Target, a bacterial GCN5-related N-acetyltransferase: MDIKNTDSFKVDFSKVDIIPATLSHCESLMEFGRELPSFYSNIEFLKKDLFDPLKCFFVAIYEDLVVGFISFFKLYDEIHLAYIYVKRDFRNFGLGKRLFKFAYDKFYLKGKEIWLEVETTNTAACLFYTKLGFRIVYKRKNYYGENKDAWIMKREA

Starting design, a 63-residue minibinder: MVEIVELPVEYEGKSAVVKTPKSFLREDLRWVSSMVDRQLRARGIENDEVAEEVARELQRRFL

This is the structural model for those sequences.
Amino acid sequence: MDIKNTDSFKVDFSKVDIIPATLSHCESLMEFGRELPSFYSNIEFLKKDLFDPLKCFFVAIYEDLVVGFISFFKLYDEIHLAYIYVKRDFRNFGLGKRLFKFAYDKFYLKGKEIWLEVETTNTAACLFYTKLGFRIVYKRKNYYGENKDAWIMKREA
Amino acid sequence: MVEIVELPVEYEGKSAVVKTPKSFLREDLRWVSSMVDRQLRARGIENDEVAEEVARELQRRFL
């Protein structure tokens, strides 16, 4: 097998840092958000939300590049996992779980229920959330459009 | 300071008061309806269409 496609195996994932998002990260987040349902349509709304005390955004940084992010919204005693994204070349090395655990600890989410919505056909994301302790509670039909249903998933406090 | 808005809901003999930070109403209607739906379900109101109608009314009144 020609191993030219294995150059990405030399990425040292221990050098990925997770930090709070700042205004300088917003262009990268907008680019990634094009792959996410319901992401911000206007960067100015995202910039405003970085300063909302009920919302948190954390980014994963490798060699000054944003390679992933996570966002939670806090609503009283429950939390909404709004967004999680990992750049394709950085997937399957546990970075999504690292983002979740880091944000969970830093946003003080212990003792709170966490909820999310995910398209029923997105099997990879559903499996990922199940491994994080989420379970399916119910379905909302046509949530993402005609015949595009959502699983509503919950992680117990 | 976080501004909270409220909307009382009556449906089929059951009642709830939906509460949300006003800033959350700037989110996509679909997510707002999901947030509303969870509050209504906690009070026994399980109807996606009611949740969407309430979400639209919240946005109309407070945005």

The site spans several strands of the target and their neighboring loops. At one end, the binder's Pro21 and Phe24 rest on a patch around target Leu54, Phe73 and Leu75, close to the acidic Asp49. The binder's second helix runs from target His80 toward Glu78, Glu117, Tyr138 and Arg140. All structures and binding outcomes here come from computation, and none has been measured.

The P21L, W31Q, S33H variant should bind the target far less tightly than the starting design. Originally, Pro21 sits against target Leu54 and Leu75, Trp31 packs against target Phe73 and hydrogen-bonds to His80, and Ser33 hydrogen-bonds to target Arg140. The variant cannot be placed reliably on the target, so neither its new contacts nor the substitution responsible can be identified.

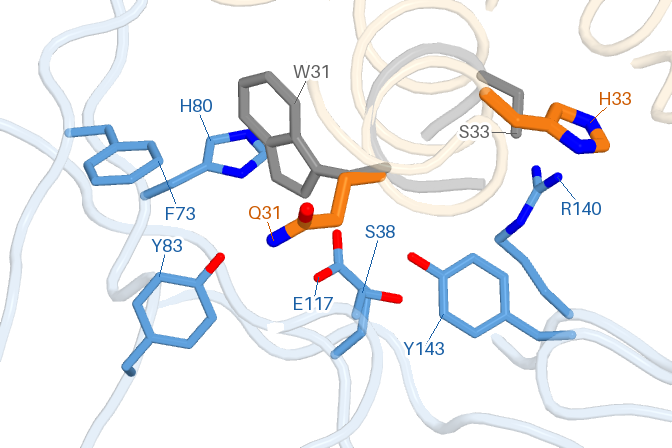
W31Q and S33H near target Phe73, His80 and Arg140, with old side chains in gray, new ones in orange and target residues in blue. In every panel, a dashed line is a polar contact in that particular model; some don't hold up in repeat predictions, and the text doesn't count them.

Given I4A and D48E, the variant is expected to surpass the starting design, and it becomes the best design so far. Ala4, in the first strand, settles against target Tyr76, which Ile4 only grazed. In the third helix, Glu48 packs against target Arg140, perhaps because it reaches farther than aspartate. Contacts also shift around Phe24 and Trp31, and the gain cannot be assigned to either substitution alone.

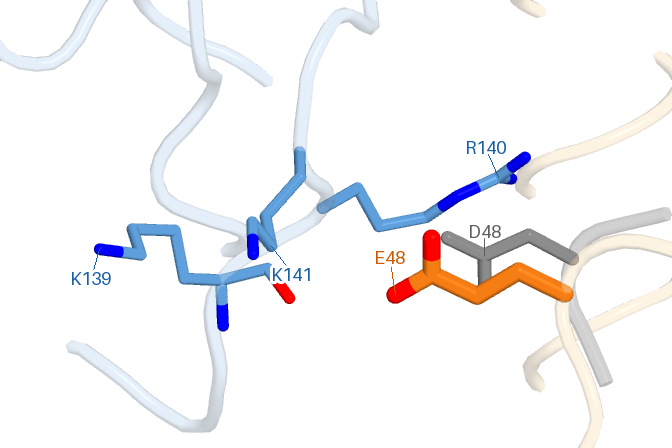
D48E beside target Lys139, Arg140 and Lys141.

The P21S, D28T, R38A variant is dropped, with much poorer predicted binding. Ser21 gives up proline's packing on target Leu54 and Leu75, and Thr28 loses the loop's hydrogen bond to target Ser38. In the second helix, Ala38 cannot replace arginine's salt bridges to target Glu78 and Glu117 or its packing on Trp115. Any of these losses could contribute.

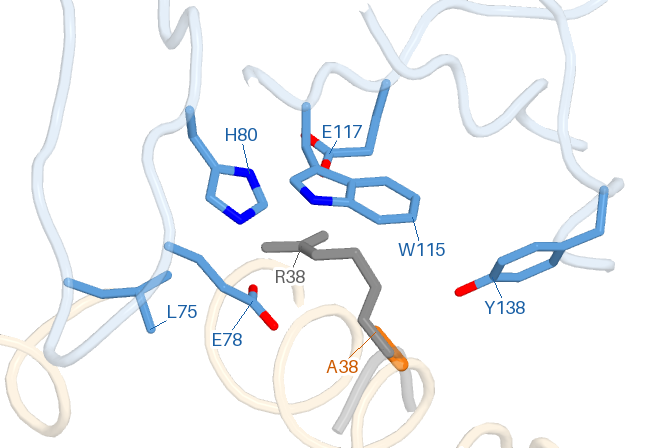
R38A facing target Glu78, Trp115 and Glu117.

Following E27Q, the complex shows improved binding in the model, and the substitution is kept. Glu27, in the loop before the second helix, formed a salt bridge with target Lys55 but also lay near the like-charged Asp49. Neutral Gln27 hydrogen-bonds to target Asp49 and Tyr40 while staying against Phe73, and the binder's Ser23 gains hydrogen bonds to target Asp52 and Lys55. Trading repulsion for hydrogen bonds apparently outweighs the lost salt bridge.

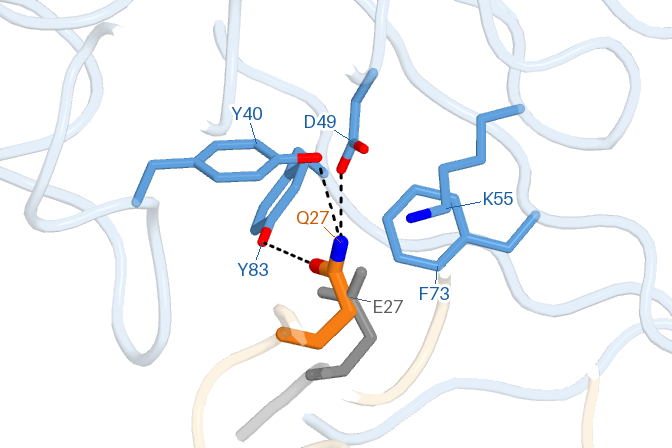
E27Q among target Tyr40, Asp49, Lys55 and Phe73.

Carrying K19P, the binder is predicted to interact far more weakly than the best design so far. Lys19, in the second strand, lay against target Tyr76, and Pro19 exchanges that packing for a backbone hydrogen bond. Proline lacks an amide hydrogen and restricts the backbone, so it may also distort the strand.

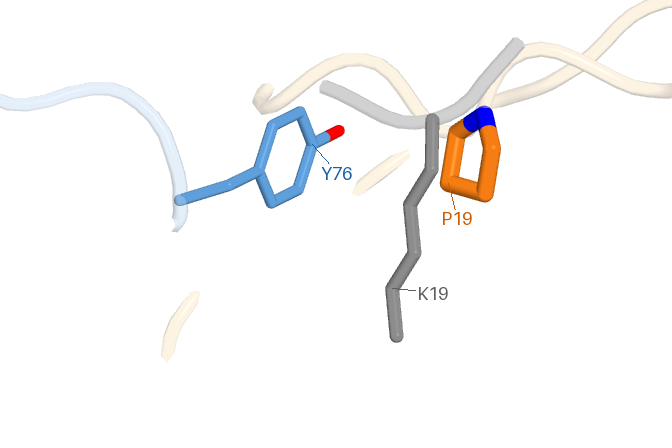
K19P next to target Tyr76.

Comparing R38M with the best design so far, the predicted advantage lies heavily with the existing design. Methionine is long but uncharged, and it loses both salt bridges and the packing on target Trp115. The hydrogen bonds from Ser33 to target Arg140 disappear too. With two glutamates facing this position, length alone seems insufficient.

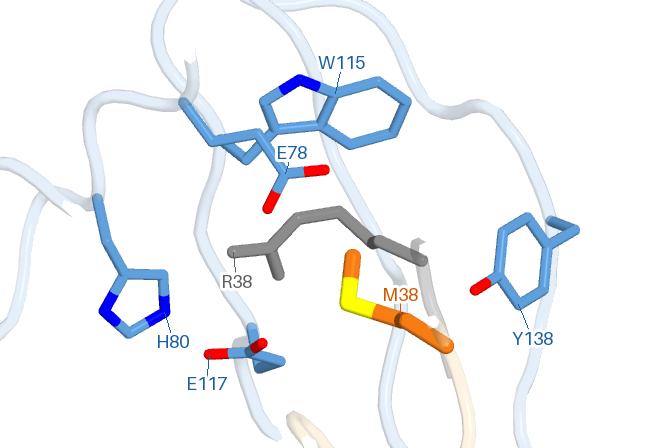
R38M near target Glu78, Trp115 and Glu117.

The F24Y variant should bind less tightly than the best design so far. Tyr24, in the first helix, keeps phenylalanine's packing and adds hydrogen bonds to the backbone of target Leu54 and Lys74. Meanwhile, Ser23 loses its backbone hydrogen bond to target Lys55, and Arg26 comes near the like-charged target Lys48. In this setting, accommodating the hydroxyl may cost more than it returns.

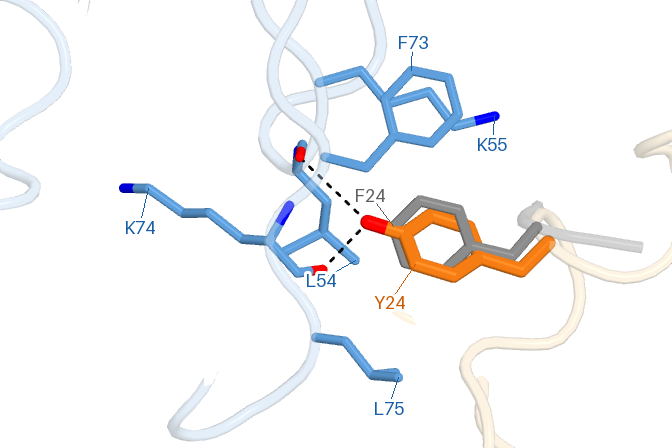
F24Y against target Leu54, Lys55, Phe73, Lys74 and Leu75.

Given R41K, the variant is expected to roughly equal the best design so far, and Arg41 stays. Lysine lies against target Tyr138 as arginine did, with small contact losses elsewhere. Either long, positively charged side chain appears to suit this spot on the second helix.

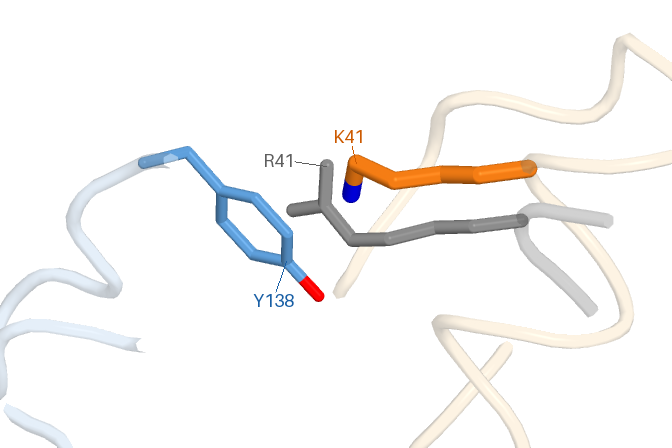
R41K beside target Tyr138.

The R41L variant is set aside, as it is predicted to bind far worse. Leu41 hardly reaches target Tyr138, while Ser33 loses its backbone hydrogen bond to target Arg140 and Ser34 its packing on target Glu117. Taken with the lysine result, this suggests that the position needs reach, positive charge or both.

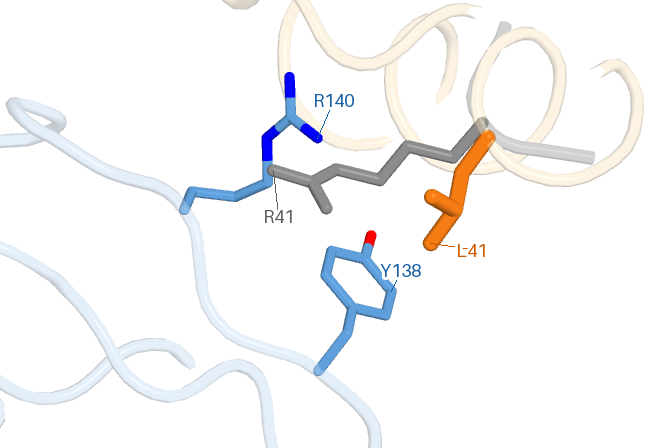
R41L near target Tyr138 and Arg140, with the old binder laid onto the new pose.

Following S23K and V50L, the modelled complex shows severely impaired binding. Ser23, in the first helix, hydrogen-bonded to target Asp52 and Lys55, whereas Lys23 only brushes Asp52 and Pro53. A nearby acid evidently does not guarantee lysine a salt bridge. Position 50 has no lasting target contact with either side chain, so S23K is the likelier cause, though V50L could affect the binder's fold.

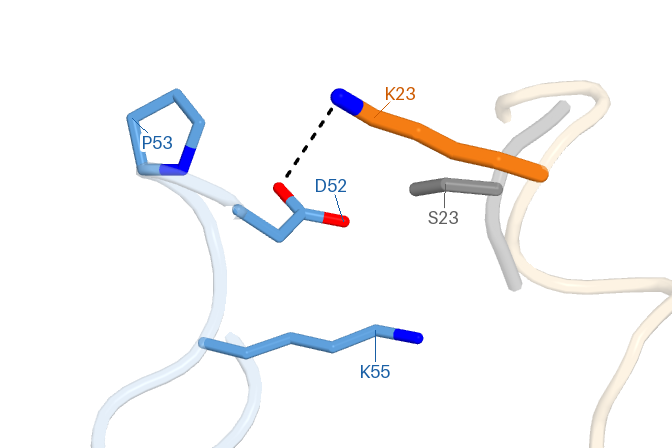
S23K near target Asp52, Pro53 and Lys55.

Carrying R38Q, the binder is expected to form a weaker interaction than the best design so far. Gln38 retains the packing on target Trp115, which may explain why the penalty is milder than with methionine. Both salt bridges are still lost, again pointing to a need for positive charge.

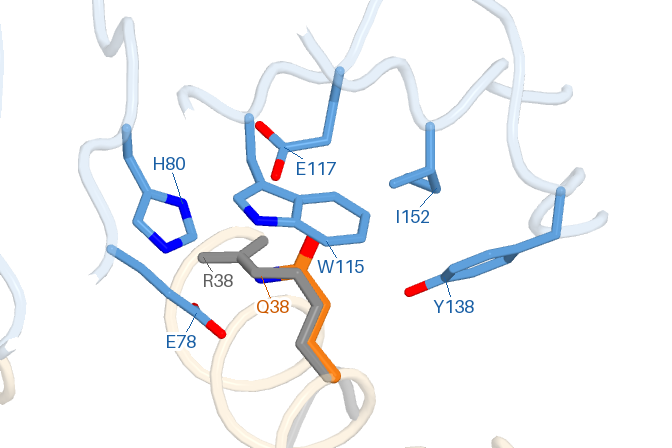
R38Q facing target Glu78, Trp115 and Glu117.

Between W31H and the best design so far, the predicted advantage goes to the variant, which is carried forward. Trp31 packed against target Phe73 and His80 and hydrogen-bonded to the latter. His31 leaves Phe73, nestles among target Ser38, His80 and Tyr83, and hydrogen-bonds to both His80 and Tyr83. A smaller ring with two polar nitrogens seems better matched to this partly polar pocket.

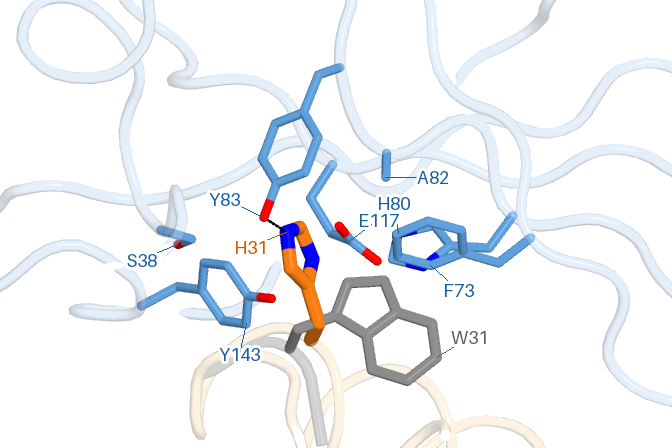
W31H among target Ser38, Phe73, His80 and Tyr83.

The E48F variant should bind less tightly than the best design so far. Phe48 still packs against target Arg140, but Ser33 loses its backbone hydrogen bond to that arginine, and Ser34 loses its packing on target Glu117 and Tyr143. The bulky ring may be disturbing how the second helix sits.

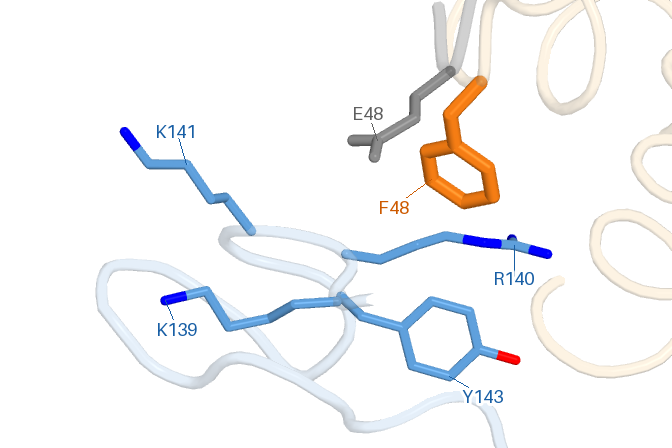
E48F beside target Arg140, Lys141 and Tyr143.

Given A4I, F24Y and R26Y, the variant is expected to outdo the best design so far, and all three are kept. The restored Ile4 packs against target Tyr76, from which Ala4 had drifted. Tyr24 rests on target Phe73 and Leu75, and this time it hydrogen-bonds to His80. In the first helix, Arg26 had salt bridges to target Asp49 and Asp52 but lay near target Lys48 and Lys55. Tyr26 makes no persistent contact, removing attraction and repulsion alike. No substitution can take sole credit, but the earlier penalty for F24Y need not hold once its neighbors change.

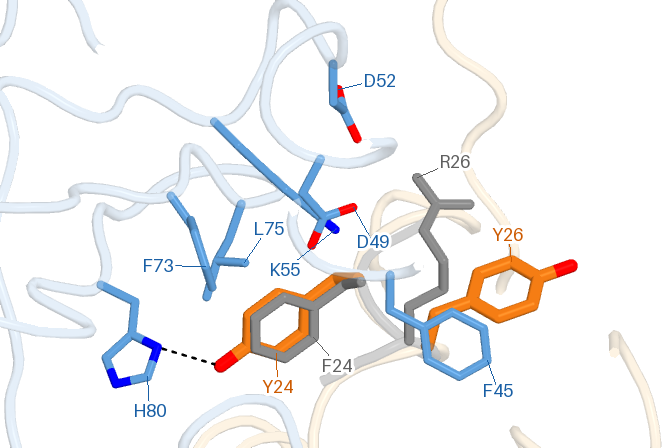
F24Y and R26Y near target Asp49, Asp52, Phe73, Leu75 and His80.

The Q27Y variant is discarded, with much weaker predicted binding. Tyr27 packs against target Phe73, His80 and Tyr83 but forfeits glutamine's hydrogen bond to Asp49. The added aromatic contact apparently cannot compensate, and the ring may crowd the pocket used by the binder's His31.

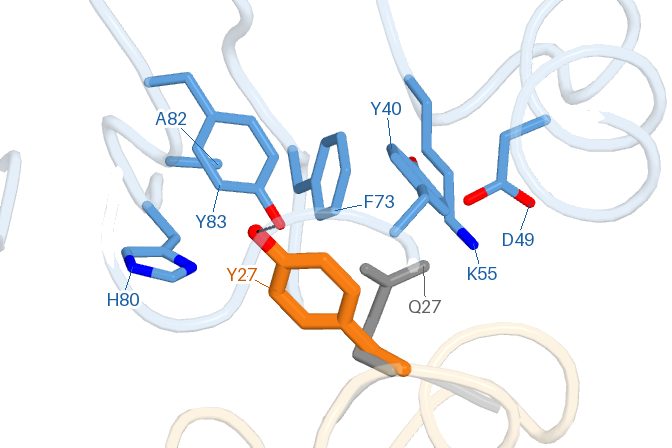
Q27Y among target Asp49, Phe73, His80 and Tyr83.

Following E48S, the complex shows essentially unchanged predicted binding, so Glu48 remains. Ser48 also rests against target Arg140. Negative charge and length therefore seem dispensable here, which makes bulk or hydrophobicity the more plausible problem with phenylalanine.

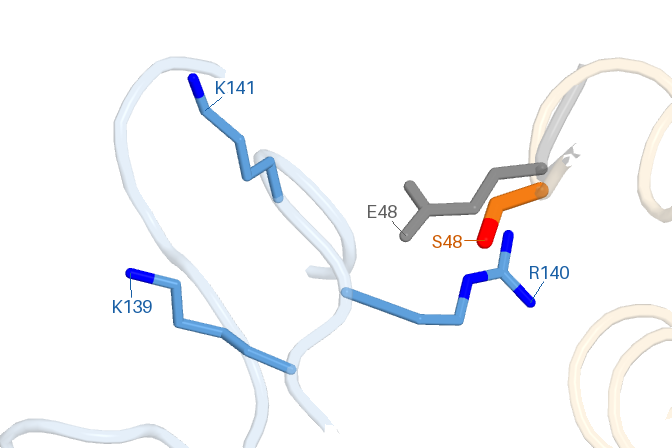
E48S beside target Lys139, Arg140 and Lys141.

Carrying H31W, the binder is predicted to interact far more weakly than the best design so far. Trp31 returns to target Phe73 and loses histidine's packing on Ser38 and Tyr83. Tyr24 also gives up its hydrogen bond to target His80 and turns to the Lys74 backbone, much as it did when first tried alongside tryptophan. This suggests that the smaller His31 leaves room for Tyr24 to reach His80.

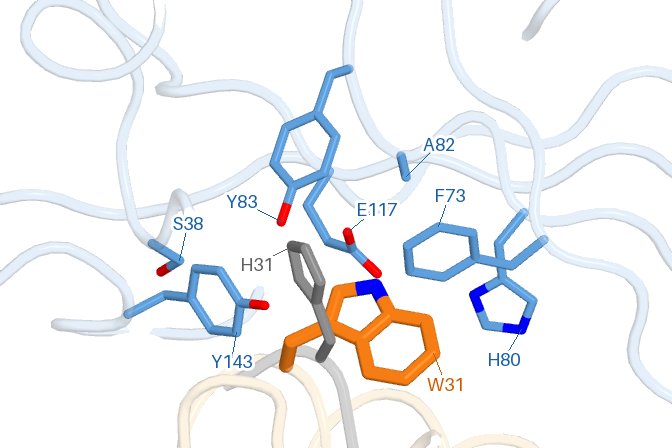
H31W among target Ser38, Phe73, His80 and Tyr83.

The best design overall carries F24Y, R26Y, E27Q, W31H and D48E, with Ile4 back as it began. Its interface is modelled with confidence, and it is predicted to bind far better than the starting design.

Final design: MVEIVELPVEYEGKSAVVKTPKSYLYQDLRHVSSMVDRQLRARGIENEEVAEEVARELQRRFL

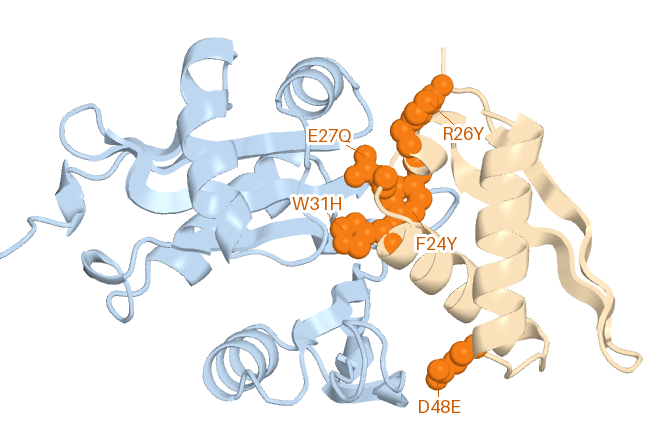
The whole final complex, with the target in pale blue, the binder in pale orange and side chains that differ from the start as orange spheres.

Against this target, the predictions favor arginine at binder position 38, bridging target Glu78 and Glu117 and lying against Trp115. They also favor a long, basic side chain at 41 against target Tyr138. Around target Phe73 and His80, they prefer neutral glutamine at 27, hydrogen-bonded to Asp49, and histidine at 31. Tyrosine at 24 appears useful only in suitable company, which here includes His31. The supporting contacts of Lys19, Pro21, Ser23 and Ser33 look worth preserving, although the last three were changed only in combinations. Position 48 accepts glutamate or serine beside target Arg140.

The predictions argue against an uncharged residue at 38, leucine at 41, glutamate at 27 near target Asp49, and proline at 19 in the strand. They also disfavor bulky rings at 27, 31 and 48, where matching the site's polarity and available space seems to matter more than adding hydrophobic surface.